The target was the regulatory protein RecX from Ligilactobacillus agilis.

Target sequence: MQGDARKGAIEEYAARQSAYARQEERVKTIKGLVKLNFTKEQIIDFLTQNLNLSQQEADNAYNQAMATA

Starting nanobody, numbered sequentially along the chain: QVQLQESGGGLVQAGGSLRLSCTVSGRISSNALIGWFRQAAGKGREFVAAMYWDDDKAYHTDSVKGRFTISKDSAKNTMYLQMNSLKPEDTAVYYCAHIARYRSGGRYKASFNWGQGTQVTVSS

Structure prediction before any mutation:
């Protein structure tokens, strides 16, 4: 079972890296929309309806994007 | 209802150039934006550039700044994306979007109307 546990850890790492890469793309979009004078509400609508994020995921993505320089 | 027709995609070698066109039919509202997004295989759709239809204000995402230029021809109802110095990392389906912002029921909303996309493939 050690081989299965190692594969599970590798898959978890890959999924985490994939999620991280998706946030980088979201940051580009969020910052672009902010610079185009979109409100937070309008940006959340984009994230939930066009990128299929939950409300909580969209709020988190927005806050993370605004926290980066 | 606004309709978008994209053209200009294709296969190009790294370092090459392409110009994408997005022709908009239907009524373009005041304060509307026309923008370009792209989606690489296995990734989410990301913002590339957009321009207000009613003025010359534009924004390009940092990774394409200096290489890509958005522009418009108001007489032809057409938005362009000039892509220079293309890299394999620019390979994606490029979507044109008409973006209208409005209020409904006291809330701020945005409406995104998408084209069908045009494939850009940059080979090394």
């Amino acid at each position: 079972m050690q081989g299965d546990a190692r594969k599970g850890a590798i898959e978890e790492y890959a999924a985490r890296q994939s999620a991280y890469a998706r946030q980088e793309e979201r940051v580009k979009t969020i910052k672009g929309l902010v610079k185009l004078n979109f409100t937070k509400e309008q940006i959340i609508d984009f994230l939930t309806q066009n990128l299929n994020l939950s409300q909580q995921e969209a709020d988190n993505a927005y806050n993370q994007a605004m926290a980066t320089a | 209802q606004v309709q978008l027709q994209e053209s200009g995609g294709g296969l190009v070698q790294a370092g090459g150039s392409l110009r994408l066109s997005c022709t908009v039919s239907g009524r373009i509202s005041s304060n509307a934006l026309i923008g370009w997004f792209r989606q690489a295989a296995g990734k989410g759709r990301e913002f590339v550039a957009a321009m207000y239809w009613d003025d010359d204000k534009a924004y390009h995402t940092d990774s394409v700044k200096g290489r890509f230029t958005i522009s418009k021809d108001s007489a032809k109802n057409t938005m362009y994306l000039q892509m220079n110095s293309l890299k394999p990392e620019d390979t994606a389906v490029y979507y044109c979007a008409h973006i209208a912002r409005y209020r409904s029921g006291g809330r701020y909303k945005a409406s995104f109307n998408w084209g069908q996309g045009t494939q850009v493939t940059v080979s090394s």

All structures and effects on binding were computed, reflecting how a predictive model judged each interface rather than any measurement.

The first step was Y52R+Y59F+R101H+F112W. In the binder's CDR2, Tyr52 hydrogen-bonded to the backbone of target Leu36, and Tyr59 lay against target Gly32, Lys35 and Leu36. In CDR3, Arg101 bonded to the target backbone at Leu36 and Asn37 and touched Phe38 and Gln42, while Phe112 rested on target Phe46. Introducing these mutations lowered predicted binding. No reliable pose emerged, no single mutation could be blamed, and the starting design remained the baseline.

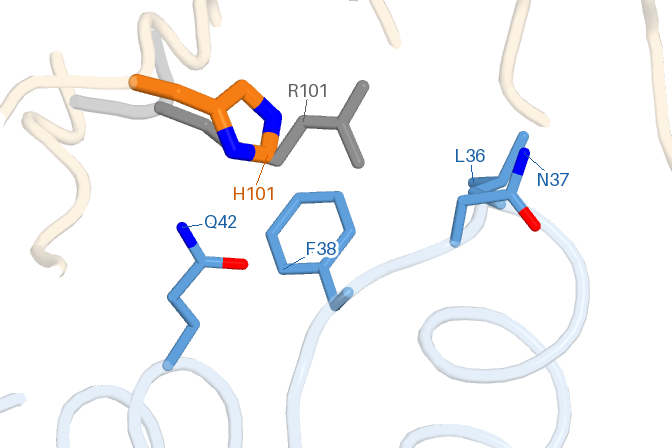
R101H is overlaid on the earlier pose beside target Leu36, Asn37, Phe38 and Gln42, with the old side chain gray, the new one orange and target residues blue. In every panel, a dashed line is a polar contact in that particular model; the text counts only contacts that most of the models share.

Step two was L33I+Y52M+Y108R+A110V, again replacing Tyr52. The binder's Leu33, in CDR1, touched target Leu36 and Phe38. In CDR3, Tyr108 covered target Thr39, Glu41 and Gln42, with a backbone hydrogen bond to Glu41, and Ala110 met Gln42. Modelled binding stayed about where it was, so the baseline stood. Ile33 and Arg108 kept their predecessors' contacts, and Val110 additionally reached target Phe38, Asp45 and Phe46. Hydrogen bonds from binder residues 52, 101 and 109 disappeared, perhaps offsetting that extra packing.

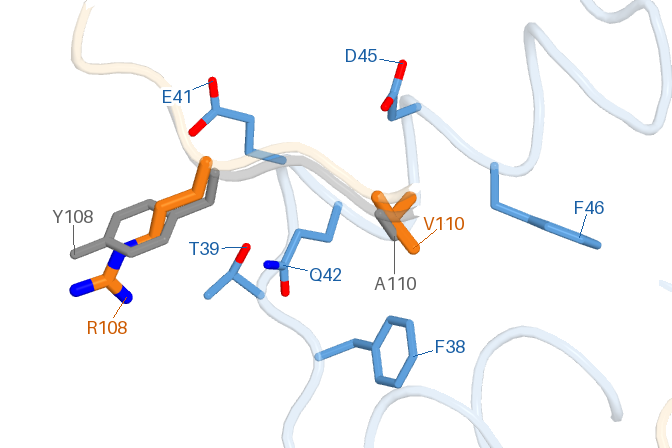
A110V and Y108R are shown with target Phe38, Thr39, Glu41, Gln42, Asp45 and Phe46.

Next, L33Q+A50S+R101D+Y108D replaced the binder's Leu33 and Arg101 beside target Phe38, Tyr108 beside Thr39, and CDR2's Ala50, which grazed Leu36. Compared with the baseline, this produced looser predicted binding and an uncertain pose, and it was dropped. Polar groups near the hydrophobic Leu36 and Phe38 may have been costly, though the mutations could not be separated.

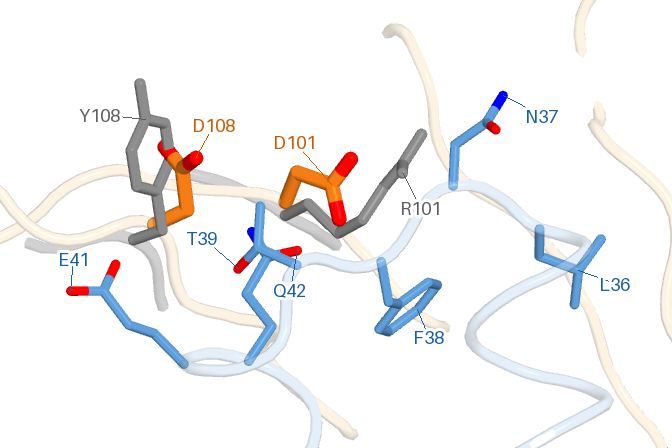
Y108D and R101D are overlaid on the earlier pose with target Leu36, Asn37, Phe38, Thr39, Glu41 and Gln42.

F112R alone replaced the binder ring that rested on target Phe46. For predicted binding it was detrimental, and it was discarded. The model could not place the binder confidently, possibly because a long, charged side chain was hard to accommodate against an aromatic surface.

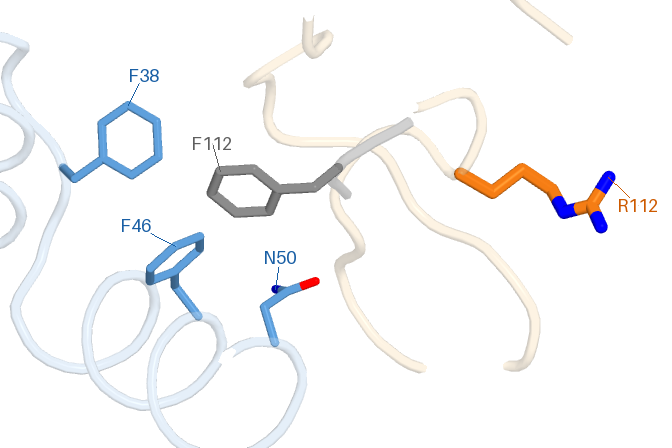
F112R is overlaid on the earlier pose near target Phe38, Phe46 and Asn50.

Y108M exchanged the ring covering target Thr39, Glu41 and Gln42 for a flexible chain. The modelled complex stayed about as stable, and the baseline was unchanged. Met108 lost the packing against Glu41 but kept the backbone bond and the other contacts, suggesting that the ring was dispensable.

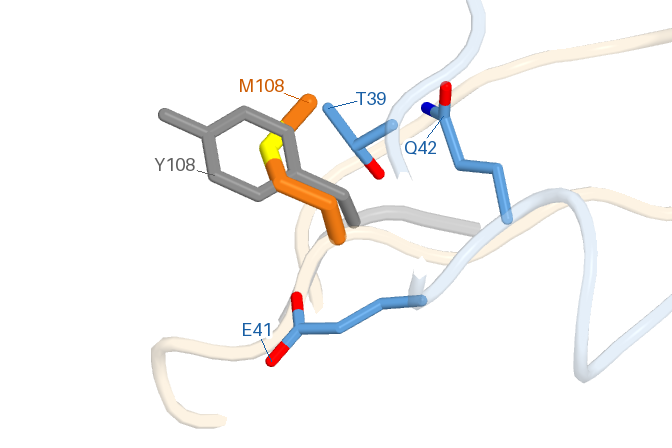
Y108M is shown with target Thr39, Glu41 and Gln42.

R101Y removed the arginine that bonded to the target backbone at Leu36 and Asn37. The model indicated impaired binding, and the arginine stayed. With no dependable pose, the cause was unclear, but a broad, rigid ring may have fitted poorly beside target Phe38 and Gln42.

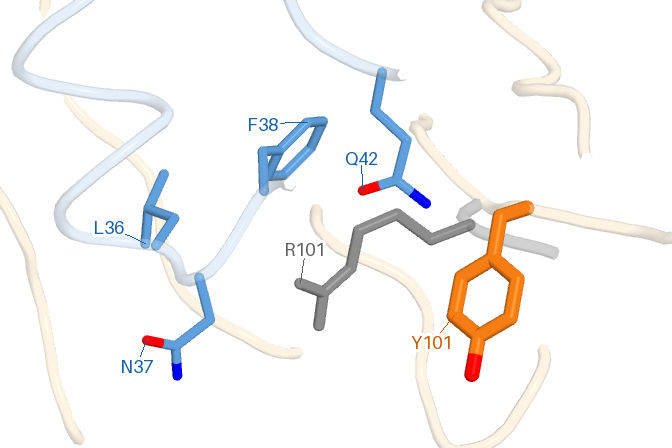
R101Y is overlaid on the earlier pose with target Leu36, Asn37, Phe38 and Gln42.

I99Y enlarged a CDR3 residue that sat against target Phe38. Introducing it lowered predicted binding, so it was set aside. The pose again became uncertain, perhaps because tyrosine crowded a space suited to the more compact isoleucine.

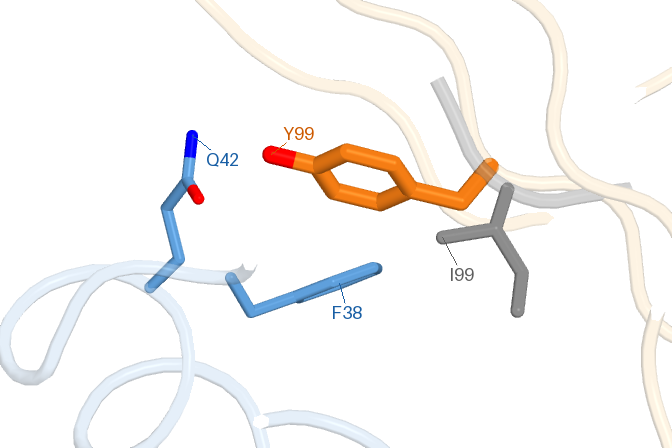
I99Y is overlaid on the earlier pose near target Phe38 and Gln42.

Y52M+Y59W+R101H+R107K altered three binder residues touching target Leu36, along with CDR3's Arg107, which brushed Glu41. Here the computed binding got worse, and the baseline held. No trustworthy pose remained to explain why. Met52 had been tolerated in step two, which tentatively pointed to the other mutations.

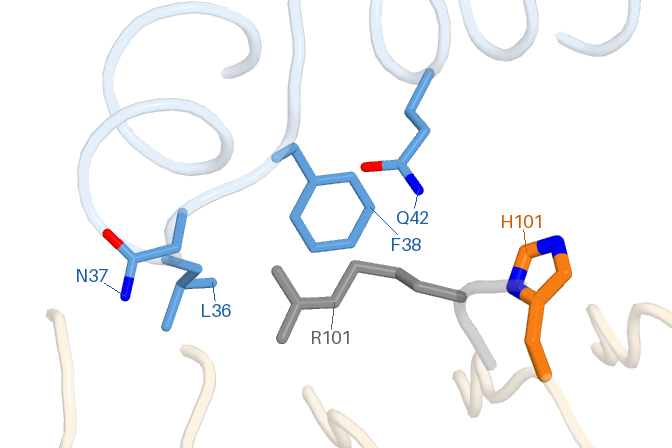
R101H is overlaid on the earlier pose beside target Leu36, Asn37, Phe38 and Gln42.

R107E reversed the charge of the residue brushing target Glu41. Compared with the baseline, it gave roughly equivalent predicted binding and was not adopted. Glu107 lay against Glu41 despite their like charges, and binder Ala50 settled onto target Leu36. Position 107 seemed to contribute little in this design.

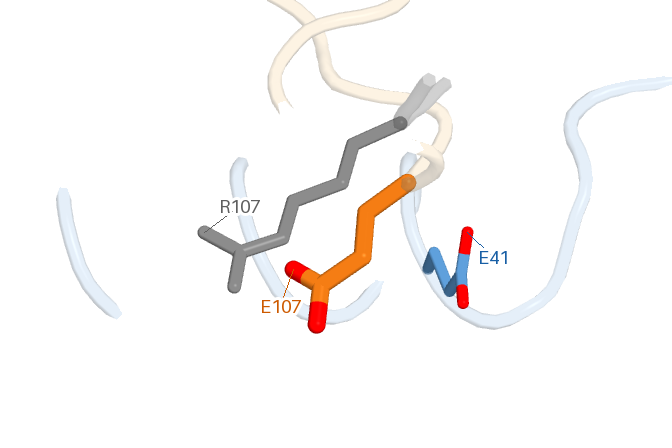
R107E is shown with target Glu41.

A50S+Y52R+Y108W+F112Y changed two binder residues beside target Leu36 and enlarged the rings facing Thr39 and Phe46. The set was detrimental to modelled binding and was rejected. It yielded no convincing pose. Although it shared Y52R and added bulk at 112 with step one, neither feature was isolated.

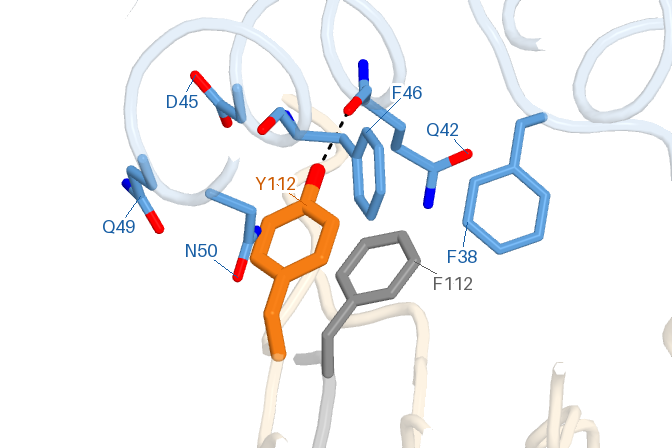
F112Y is shown with target Phe38, Gln42, Asp45, Phe46, Gln49 and Asn50.

Y108P replaced the tyrosine whose backbone bonded to target Glu41. The predicted complex remained about as strong, leaving the baseline in place. Proline, which has no amide hydrogen, lost that bond but still touched target Thr39, Glu41 and Gln42. Apparently neither the ring nor the bond was essential.

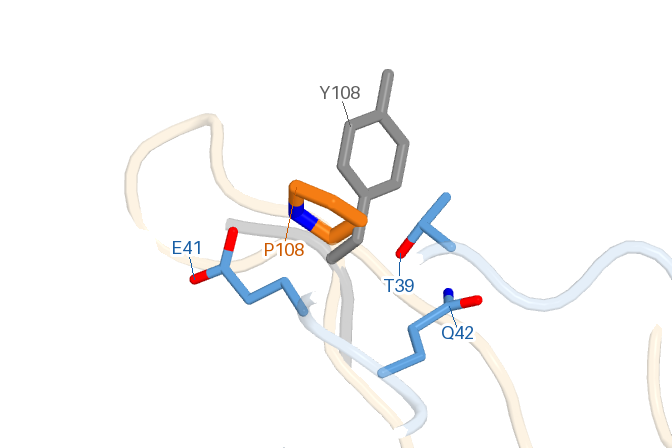
Y108P is shown with target Thr39, Glu41 and Gln42.

L33I alone shifted the branch point of the side chain touching target Leu36 and Phe38. The model reported essentially unaltered binding, and the leucine stayed. Ile33 kept both contacts and binder Ala50 moved against target Leu36, suggesting that either aliphatic shape suited this patch.

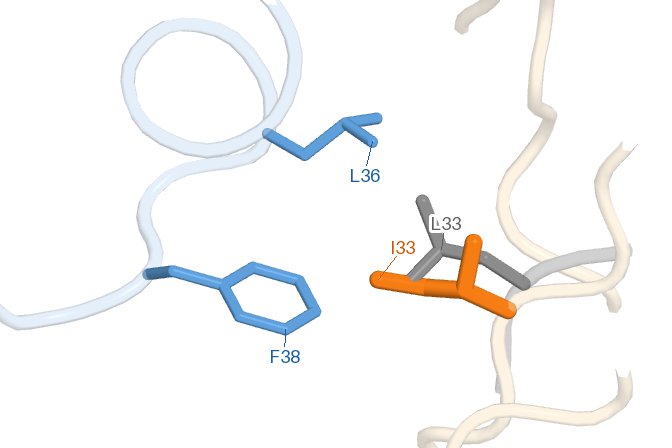
L33I is shown with target Leu36 and Phe38.

Y108D, now on its own, replaced the ring over target Thr39, Glu41 and Gln42 with a short acid. Introducing it raised predicted binding greatly, and it became the new baseline. Asp108 hydrogen-bonded to Thr39 and kept the backbone bond to Glu41. Binder Arg107 also bonded to the Glu41 backbone, and Ala50 met target Leu36, although Lys109 lost its salt bridge to target Asp45. The Thr39 bond, absent with the other residues tried here, plausibly outweighed repulsion from Glu41. The loss in step three therefore probably came from the accompanying mutations.

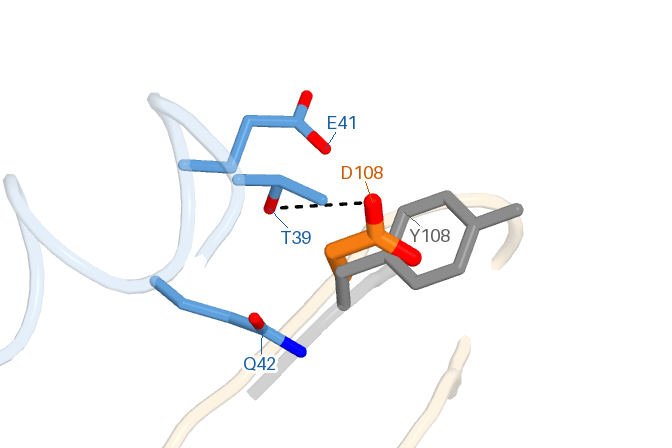
Y108D is shown with target Thr39, Glu41 and Gln42.

F112T shrank a ring that by now touched both Phe46 and Asn50 of the target. Modelled binding got better, and the mutation was carried forward with Y108D. Thr112 still rested on Phe46 and added a hydrogen bond to Asn50, while contacts shifted elsewhere and binder Arg101 lost its bond to target Leu36. Unlike arginine, threonine offered a compact pairing of methyl and hydroxyl groups, which likely suited this partly greasy, partly polar site.

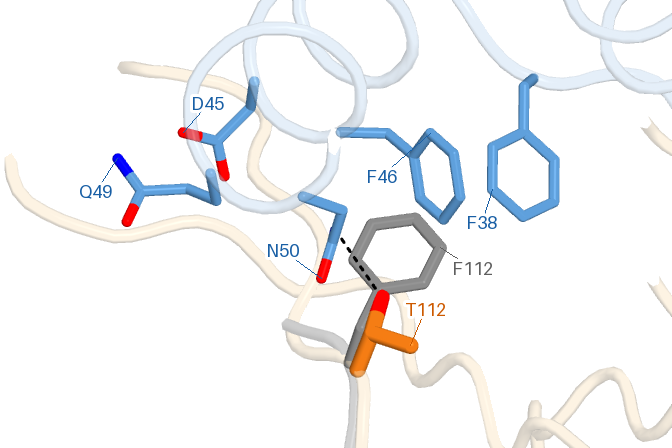
F112T is shown with target Phe38, Asp45, Phe46, Gln49 and Asn50.

K109I replaced a CDR3 lysine lying against target Asp45. Relative to the baseline it produced looser predicted binding, and it was not kept. Ile109 only skimmed target Gln42 and Asp45. A branched hydrocarbon may have been a poor neighbor for these polar groups.

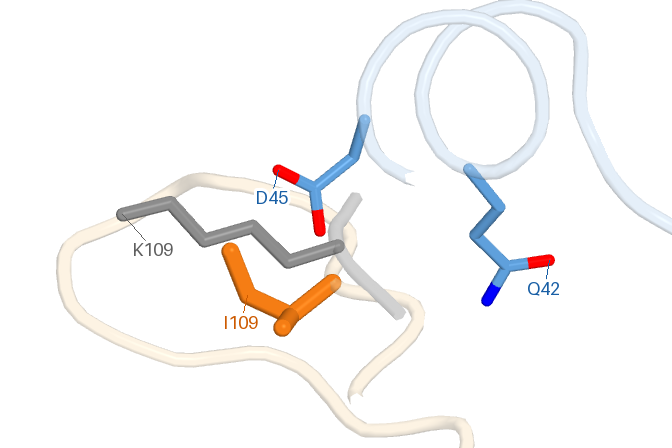
K109I is shown with target Gln42 and Asp45.

L33I+Y52H+R101I+K109H changed the binder's Leu33 and Tyr52 beside target Leu36, Arg101 at the Asn37 backbone, and Lys109 against Asp45. For predicted binding the combination was beneficial, and all four joined the baseline. Ile33 touched only target Phe38, and His52 preserved the bond to the Leu36 backbone. Ile101 gave up the Asn37 bond but stayed against Phe38 and Gln42, suggesting that aliphatic packing could suffice there. His109 made as little contact as isoleucine had, though it was polar. The contacts did not explain the gain, and no single mutation could be credited.

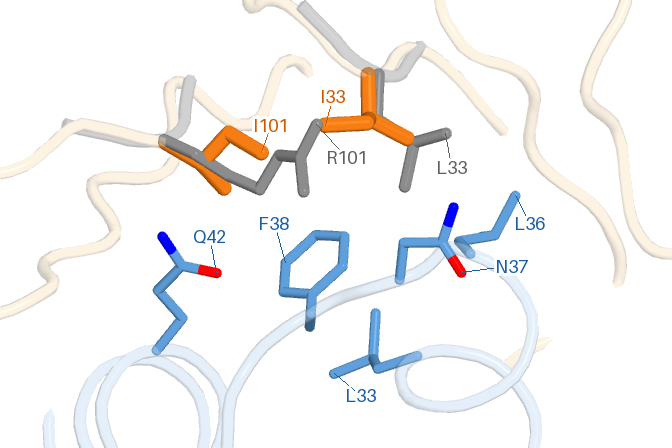
R101I and L33I are shown with the target's Leu33, Leu36, Asn37, Phe38 and Gln42.

R107G+D108R+A110S+T112F replaced four CDR3 residues. Arg107 now formed a salt bridge with target Asp45, Asp108 bonded to Thr39, Ala110 made backbone bonds to Asp45 and Gln49, and Thr112 bonded to Asn50. Owing to these mutations, the predicted complex weakened sharply, and they were discarded. All those interactions vanished, and Gly107 and Arg108 hardly reached the target. Ser110 and His109 formed new bonds to target Gln42 and Asp45, respectively, and Phe112 spread over Phe38, Phe46 and Asn50, apparently without compensating. The result fitted with the undoing of two earlier gains, though each mutation's share was unknown.

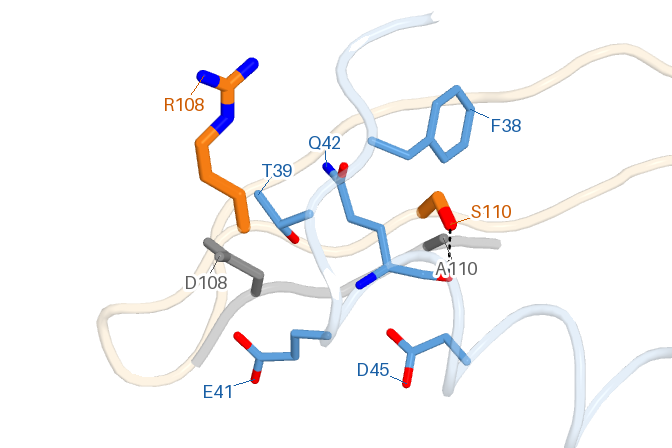
D108R and A110S are shown with target Phe38, Thr39, Glu41, Gln42 and Asp45.

The best design overall carried L33I+Y52H+R101I+Y108D+K109H+F112T. It had a confidently modelled interface and was predicted to bind far better than the starting nanobody.

Final sequence: QVQLQESGGGLVQAGGSLRLSCTVSGRISSNAIIGWFRQAAGKGREFVAAMHWDDDKAYHTDSVKGRFTISKDSAKNTMYLQMNSLKPEDTAVYYCAHIAIYRSGGRDHASTNWGQGTQVTVSS

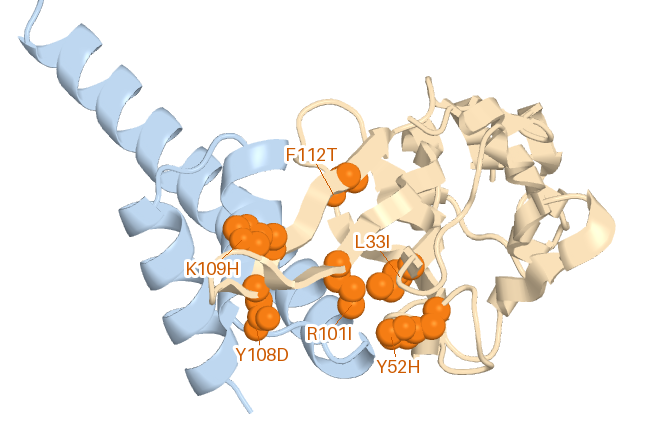
The whole final complex is shown with the target pale blue, the binder pale orange and side chains that differ from the start as orange spheres.

The predictions favored a binder that covered the target's hydrophobic Leu36, Phe38 and Phe46 and made short hydrogen bonds around them. Aliphatic residues at binder positions 33, 99 and 101 met Phe38. Binder Phe47 and Tyr59 covered Leu36, while Phe37 and Trp114 met Phe46, although none of these four was tested alone. The clearest gains came from small polar side chains, with aspartate at 108 facing target Thr39 and threonine at 112 facing Phe46 and Asn50. In support, binder Arg107 paired with target Asp45, and position 52 supplied a hydrogen bond to the Leu36 backbone. The choices to avoid, according to the predictions, were tyrosine at 99 or 101, arginine at 112, isoleucine at 109, and removing the polar contacts of 107, 108, 110 and 112 together.